The target is a UpxY family transcription antiterminator from Alistipes.

Target sequence: MIDLPEKEHWYALRIFHNKIGTIKARIDRCGFQSYIPMRTVERITEGRLKHVAEPVIPSLLFIRTPREYVEAIRKDPASYASVYCFPGTSTPAEISDHEMEIFMFVTKVGSDRLETVDLALAKGDRIRVTAGIFKGAEGYIARVHNAKRLIVAIEGVAAIATTYIPKSYIEKISL

Starting binder: RRKPSKEEEEEFRRIGERAFRVAKETEKREGLTLEAIEDGVFEALKEFGVSEKDSAFVAMILFALLKADR

Computed backbone of the complex, before any changes:
């Protein structure tokens, strides 16, 4: 029986056994939003230099679905999926639309400079970018490879460093 | 959101019955996976003009129902 539309939330999944592309294609086909942070890298194929997109984190997939759909994926052994949950529970952890939109914006705009970093770097004063191609983004600043870089993160899931951000382009956000 | 008319309720029932039958046939033919149920339900509900999201919702419910029946 078709019931009322369920509220959709962002969730994070780990997909194993190289099934991430298949699962994402299914989610997209179902009409839900999905996201894999991609970076552009240069590779030599058949003697030619090509720009190739690859996942920053091979197993990580974000989807925006009703919770029941995430539960169905988790219960389907053919999915080879693990769902990020609230600490100490089996309840799928909801990611706010605001946090997810910032994360997607930053990782799409900075796709040529993305690097996974320790979640611990997503600490300290939260900042907002006030100028440049990342204007409007929020996140953290941390030193990575001897340069201060913009860090965006989804709590408990992943932290990604982008590029150097001039100090004049950032302001602290009140706690 | 308004209450559906009697005609709309009957249409929903027919759609659900069609999807349930296809899901059962799919389970017998291919086994119980979310992907197989989704494929079957998408095909079965195209002719009723059911959106991809609504079809996915139906498939999700049927998968959970059939999984619990095992």
């Amino acid at each position: 029986m078709i019931d009322l539309p369920e509220k959709e939330h962002w969730y994070a999944l780990r997909i194993f056994h190289n099934k991430i592309g298949t699962i994402k294609a299914r989610i997209d086909r179902c009409g839900f939003q999905s996201y894999i942070p991609m970076r552009t890298v240069e590779r030599i194929t058949e003697g030619r230099l090509k720009h190739v997109a690859e996942p920053v984190i091979p197993s990580l997939l974000f989807i925006r679905t009703p919770r029941e759909y995430v539960e169905a994926i988790r219960k389907d052994p053919a999915s080879y999926a693990s769902v990020y949950c609230f600490p100490g529970t089996s309840t799928p952890a909801e990611i706010s639309d605001h946090e997810m939109e910032i994360f997607m914006f930053v990782t799409k705009v900075g796709s040529d400079r993305l690097e996974t970093v320790d979640l611990a770097l997503a600490k300290g004063d939260r900042i907002r970018v006030t100028a440049g191609i990342f204007k409007g983004a929020e996140g953290y600043i941390a030193r990575v490879h001897n340069a201060k870089r913009l860090i965006v993160a989804i709590e408990g899931v992943a932290a990604i460093a982008t590029t150097y951000i001039p100090k004049s382009y950032i302001e602290k956000i009140s706690l | 959101r308004r209450k559906p008319s009697k005609e709309e309720e009957e249409e929903f029932r027919r759609i659900g019955e069609r999807a349930f039958r296809v899901a059962k046939e799919t389970e017998k033919r291919e086994g119980l996976t979310l992907e197989a149920i989704e494929d079957g339900v998408f095909e079965a509900l195209k002719e009723f003009g059911v959106s991809e999201k609504d079809s996915a919702f139906v498939a999700m419910i049927l998968f959970a129902l059939l999984k619990a029946d095992r």

All structures and binding effects described here are computed predictions, not experimental measurements.

## Step 1: Leu34

With arginine in place of Leu34, in its second helix, the binder is predicted to bind worse. The leucine rests against target Ala72, Ile73 and Asp76, and its backbone hydrogen-bonds to Asp76. The variant cannot be placed reliably, but a charged group probably suits this largely nonpolar patch poorly. The starting design remains the template, the best so far.

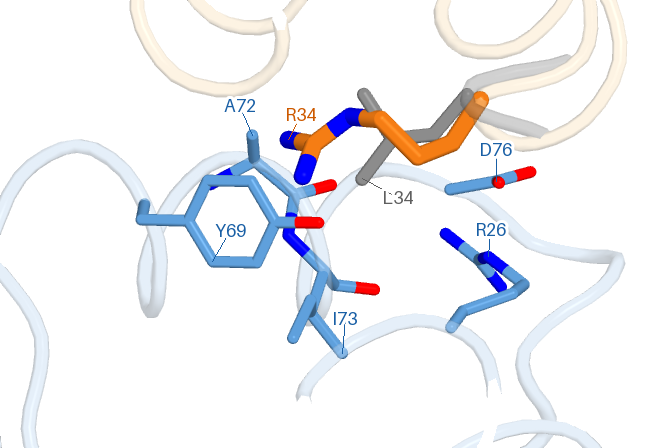
Arginine (orange) in place of Leu34 (gray), laid onto the earlier pose near target Ala72, Ile73 and Asp76 (blue). Only one of the repeated predictions is pictured each time, with dashes for its possible hydrogen bonds; the description keeps to bonds found in a majority of the models.

## Step 2: Leu34 and Phe63

Phenylalanine in place of Leu34, with isoleucine in place of Phe63, lowers predicted affinity. Both original binder residues touch target Ala72 and Asp76, Phe63 from the third helix. Reshaping them may spoil a shared fit, but the pose is uncertain and neither swap can be singled out.

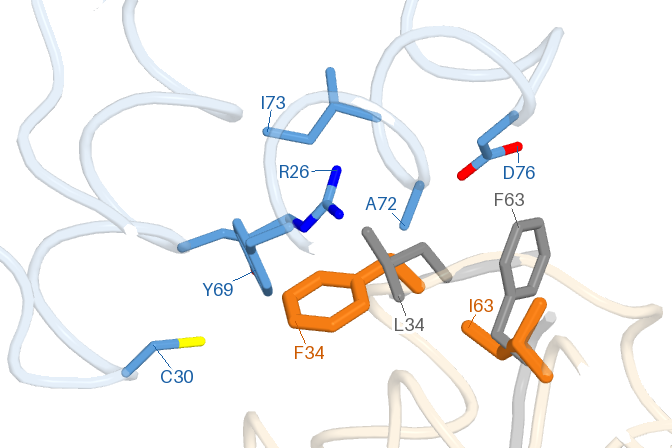
Phe34 and Ile63, laid onto the earlier pose by target Ala72 and Asp76.

## Step 3: Val58

Isoleucine in place of Val58, in the binder's third helix, is predicted to be neutral. Valine touches target Ile2. Without a dependable pose, the isoleucine's contacts are unknown, and the template keeps valine.

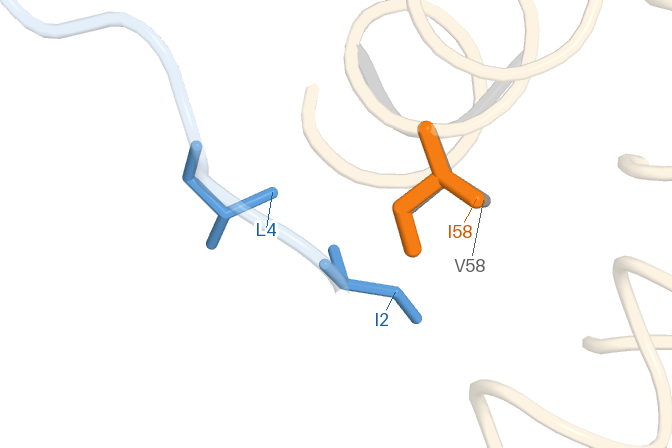
Isoleucine in place of Val58, near target Ile2 and Leu4.

## Step 4: Leu34

Computed binding goes down with isoleucine in place of the binder's Leu34, and no trustworthy pose emerges. Isoleucine is as large and nonpolar as leucine but branches nearer the backbone, so shape appears to matter against target Ala72 and Ile73. Leucine stays.

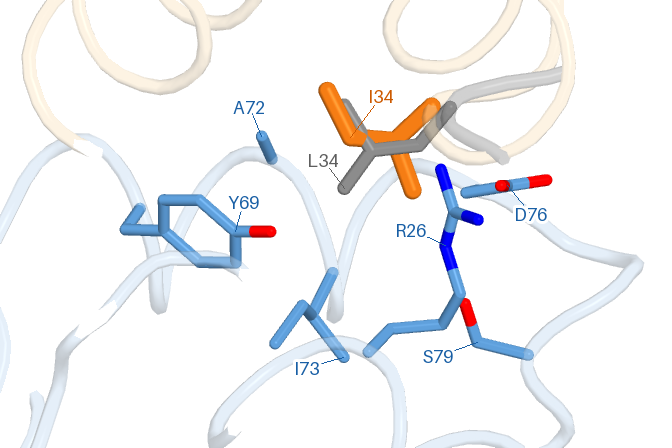
Isoleucine in place of Leu34, near target Ala72, Ile73 and Asp76.

## Step 5: Ala64

Methionine in place of Ala64 is predicted to be beneficial. The alanine, in the binder's third helix, has no consistent contact, whereas methionine reaches target Ala72 and Lys75. Its flexible side chain likely covers exposed nonpolar surface, outweighing the loss of packing between binder Glu38 and target Tyr69. Met64 joins the template.

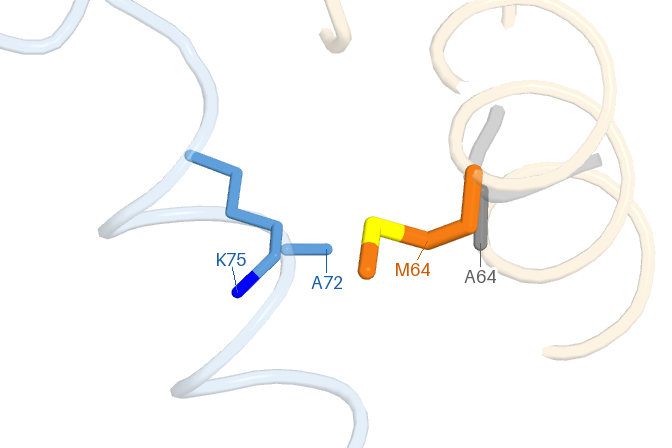
Methionine in place of Ala64, with target Ala72 and Lys75.

## Step 6: Ala56

Valine in place of Ala56, also in the binder's third helix, leaves predicted affinity about level. Alanine touches target Cys30, and valine adds Phe32 and Tyr69. Binder Glu38 regains its packing on Tyr69, while binder Lys53 loses touch with target Gly31. The added contacts bring no evident gain, so alanine stays.

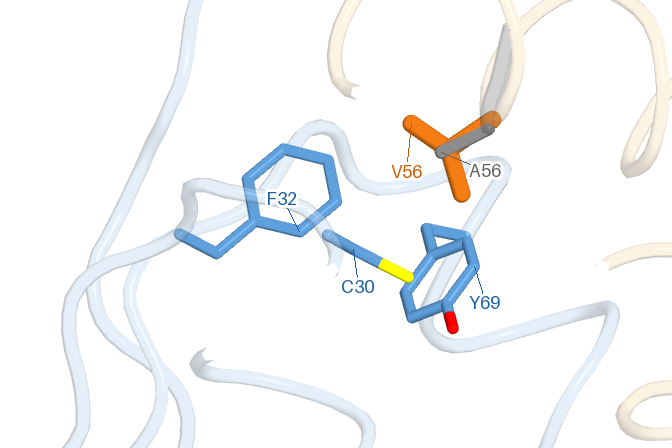
Valine in place of Ala56, among target Cys30, Phe32 and Tyr69.

## Step 7: Gly16 and Ala56

Given tyrosine in place of Gly16 and leucine in place of Ala56, the binder is predicted to bind far worse. Gly16, in its first helix, has no lasting target contact, and the variant's pose is unresolved. Tyrosine could disturb the binder's fold, or leucine could crowd target Cys30 in a space that tolerates valine. Both swaps are dropped.

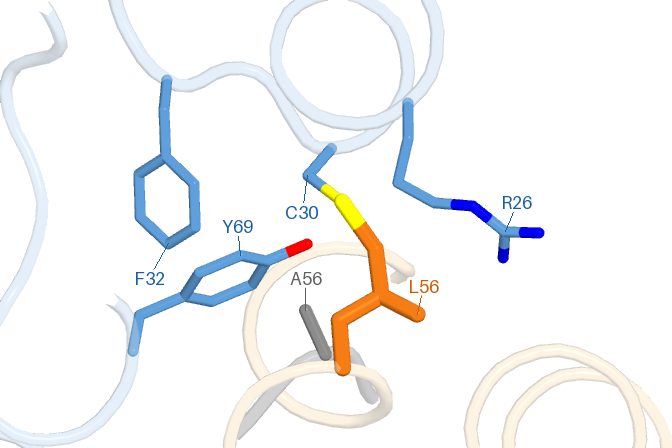
Leucine in place of Ala56, near target Cys30, Phe32 and Tyr69.

## Step 8: Lys67

Predicted affinity is much lower with glutamate in place of Lys67. This lysine, in the binder's third helix, only grazes target Lys75 and Pro77, which hardly explains so large a loss, and the variant has no reliable pose. Repulsion from nearby target Asp76 is one possibility. Lysine is retained.

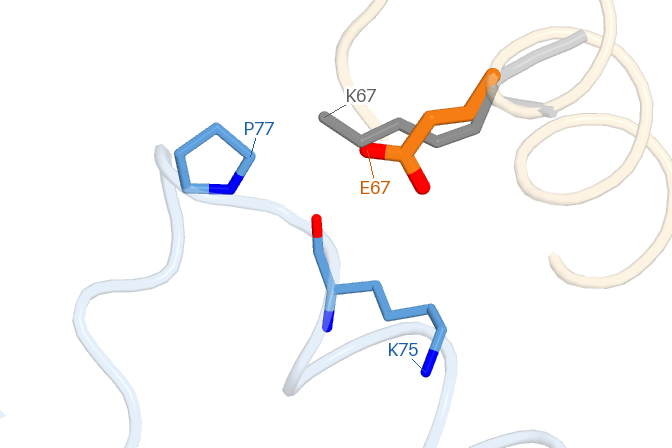
Glutamate in place of Lys67, laid onto the earlier pose by target Lys75 and Pro77.

## Step 9: Asp39 and Ile61

Computed binding goes up with asparagine in place of Asp39 and methionine in place of Ile61. In the binder's second helix, a salt bridge from Asp39 to target Arg29 gives way to a glancing contact. In the third, neither residue at position 61 steadily touches the target. The contacts do not explain the gain, and both swaps enter the template with their separate effects unknown.

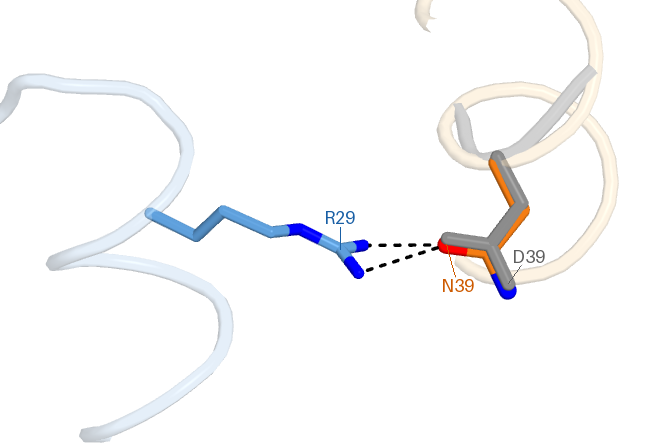
Asparagine in place of Asp39, beside target Arg29.

## Step 10: Leu32 and Phe57

Lysine in place of Leu32, together with aspartate in place of Phe57, is predicted to be strongly deleterious. Binder Leu32 sits in a loop and brushes target Asp76, while Phe57, in the third helix, lies against target Glu6. Aspartate could repel that glutamate, although the paired swaps and an uncertain pose leave the cause open. The template stands.

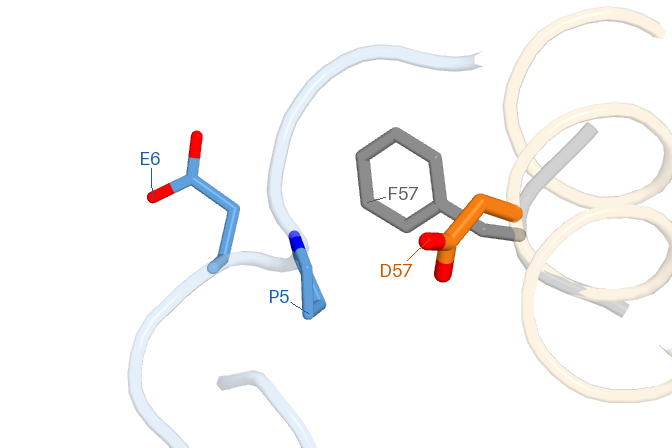
Aspartate in place of Phe57, laid onto the earlier pose by target Pro5 and Glu6.

## Step 11: Val58

On the current template, isoleucine in place of Val58 makes little difference to computed binding. The valine's contact with target Ile2 is lost with no steady replacement, suggesting that it contributes little. Valine stays.

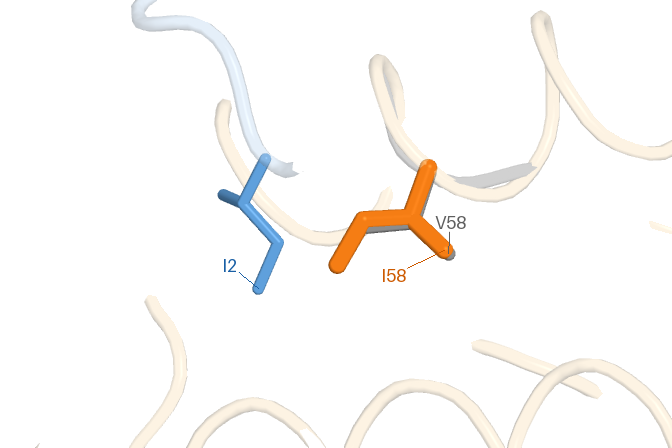
Isoleucine in place of Val58, near target Ile2.

## Step 12: Phe12 and Glu35

Leucine in place of Phe12 and arginine in place of Glu35 leave predicted affinity far lower. Position 12, in the binder's first helix, trades a faint contact with target Ile2 for one with Met1. Position 35, in the second, still lies against target Arg26 but now matches its positive charge. Repulsion is plausible, though the smaller leucine might also weaken the binder's fold. Neither swap is kept.

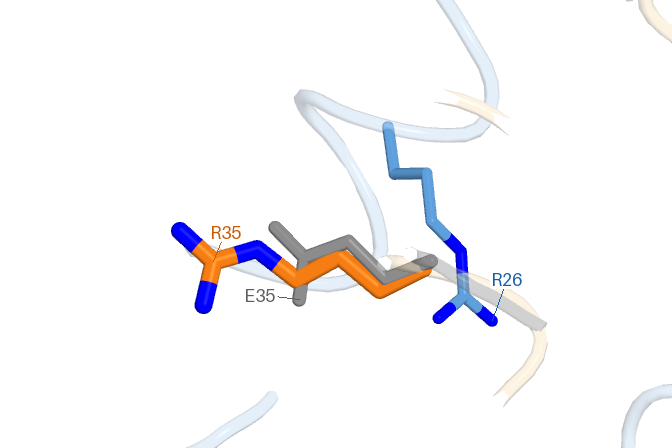
Arginine in place of Glu35, beside target Arg26.

## Step 13: Leu34 and Phe57

The binder is predicted to bind much worse with glycine in place of Leu34 and asparagine in place of Phe57, and its pose is doubtful. Glycine removes the side chain that covers target Tyr69, Ala72, Ile73 and Asp76, while asparagine replaces the ring against target Glu6 with a small polar group. Either loss could be responsible, and the template is unchanged.

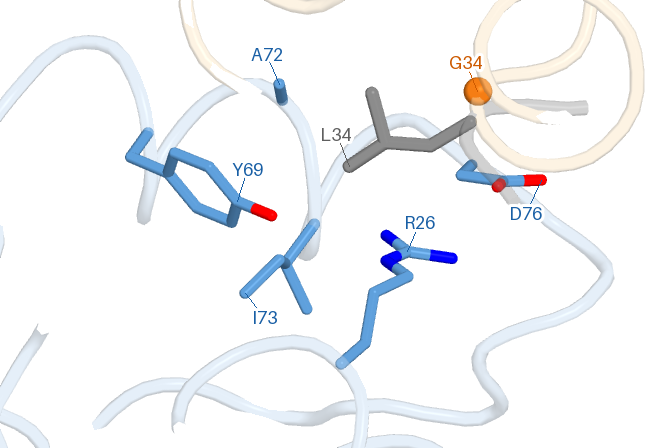
Glycine in place of Leu34, near target Tyr69, Ala72, Ile73 and Asp76.

## Step 14: Arg1

Lysine in place of Arg1 is predicted to be neutral. At the binder's N-terminus, arginine touches target Leu4, while lysine keeps the charge but finds no regular partner. That contact seems dispensable, and the swap is not carried forward.

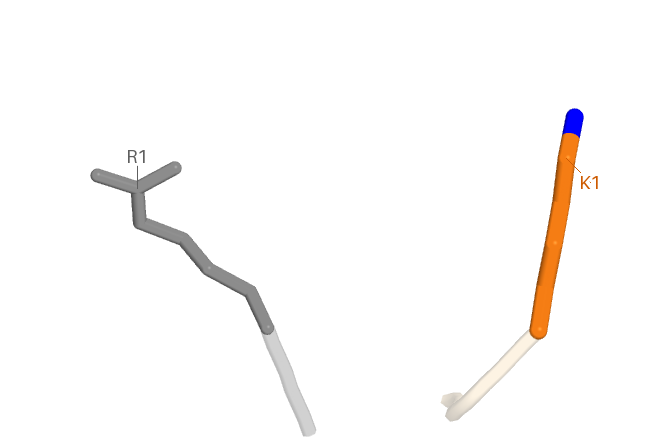
Lysine in place of Arg1, with the old binder laid onto the new pose and no target residue close enough to draw.

## Step 15: Glu52

Predicted affinity is higher with asparagine in place of Glu52, in the binder's third helix. Glutamate only skims target Arg29 and Cys30, whereas asparagine hydrogen-bonds to the Arg29 backbone and packs against Cys30. The shorter, neutral amide can donate a hydrogen bond as well as accept one, which may explain its closer fit. The template takes Asn52.

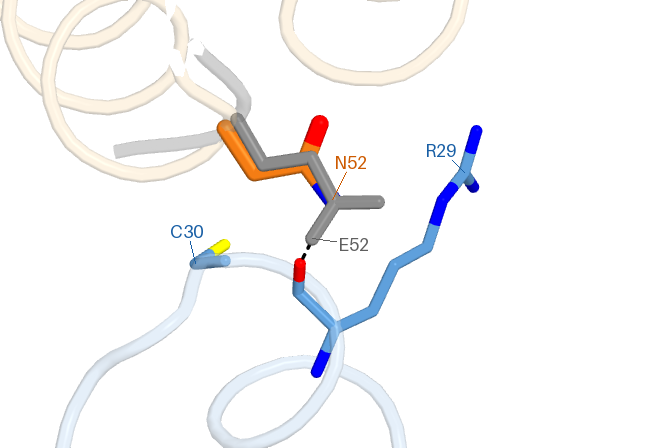
Asparagine in place of Glu52, with target Arg29 and Cys30.

## Step 16: Phe57

With leucine in place of Phe57, the binder is predicted to bind better. The ring, by now resting on target Leu4 and Pro5, gives way to a side chain touching Leu4, Phe32 and Pro66. Binder Val58 and Met61 also gain contact with Leu4. The smaller leucine probably lets these nonpolar groups nest more closely, and it is kept.

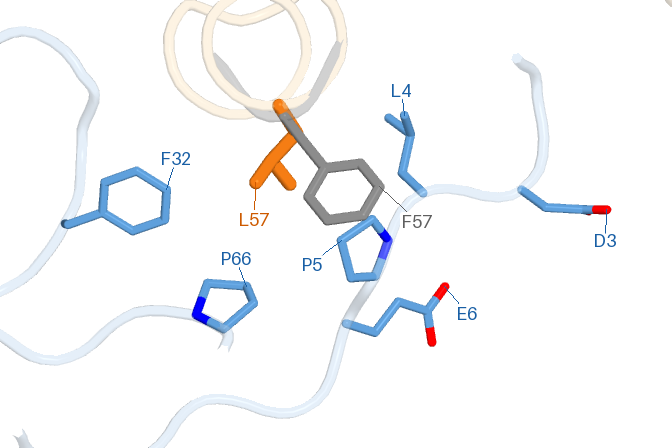
Leucine in place of Phe57, among target Leu4, Pro5, Phe32 and Pro66.

## What the predictions favor

The best design carries Asn39, Asn52, Leu57, Met61 and Met64. It is predicted to bind far better than the starting binder, with a confidently modelled interface.

Final binder: RRKPSKEEEEEFRRIGERAFRVAKETEKREGLTLEAIENGVFEALKEFGVSNKDSALVAMMLFMLLKADR

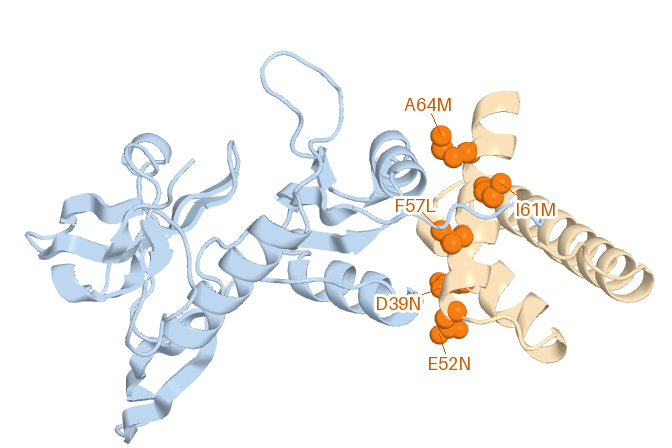
The final complex, with the target pale blue, the binder pale orange and the changed side chains as orange spheres.

The predictions favor nonpolar packing from the binder's second and third helices. Leu34, Phe63 and Met64 gather around target Ala72, with Met60 nearby on Glu68 and Tyr69. Leucine at 57 suits the patch formed by target Leu4, Phe32 and Pro66, with binder Val58 and Met61 also meeting Leu4. Facing target Cys30, alanine at 56 suffices.

Polar contacts frame this packing. Binder Glu38 pairs with target Arg26 and hydrogen-bonds to Tyr69, and Lys53 pairs with target Glu8, though neither binder position is varied here. Asparagine is favored at 52, where it binds the backbone of target Arg29, and Asn39 also hydrogen-bonds to Arg29 in the final model. Binder Lys67 reaches the backbone of target Lys75.

The clearest swaps to avoid are arginine or isoleucine at 34 and glutamate at 67. Paired swaps suggest, less firmly, avoiding positive charge at 35, bulk at 16, anything larger than valine at 56, and small polar residues at 57.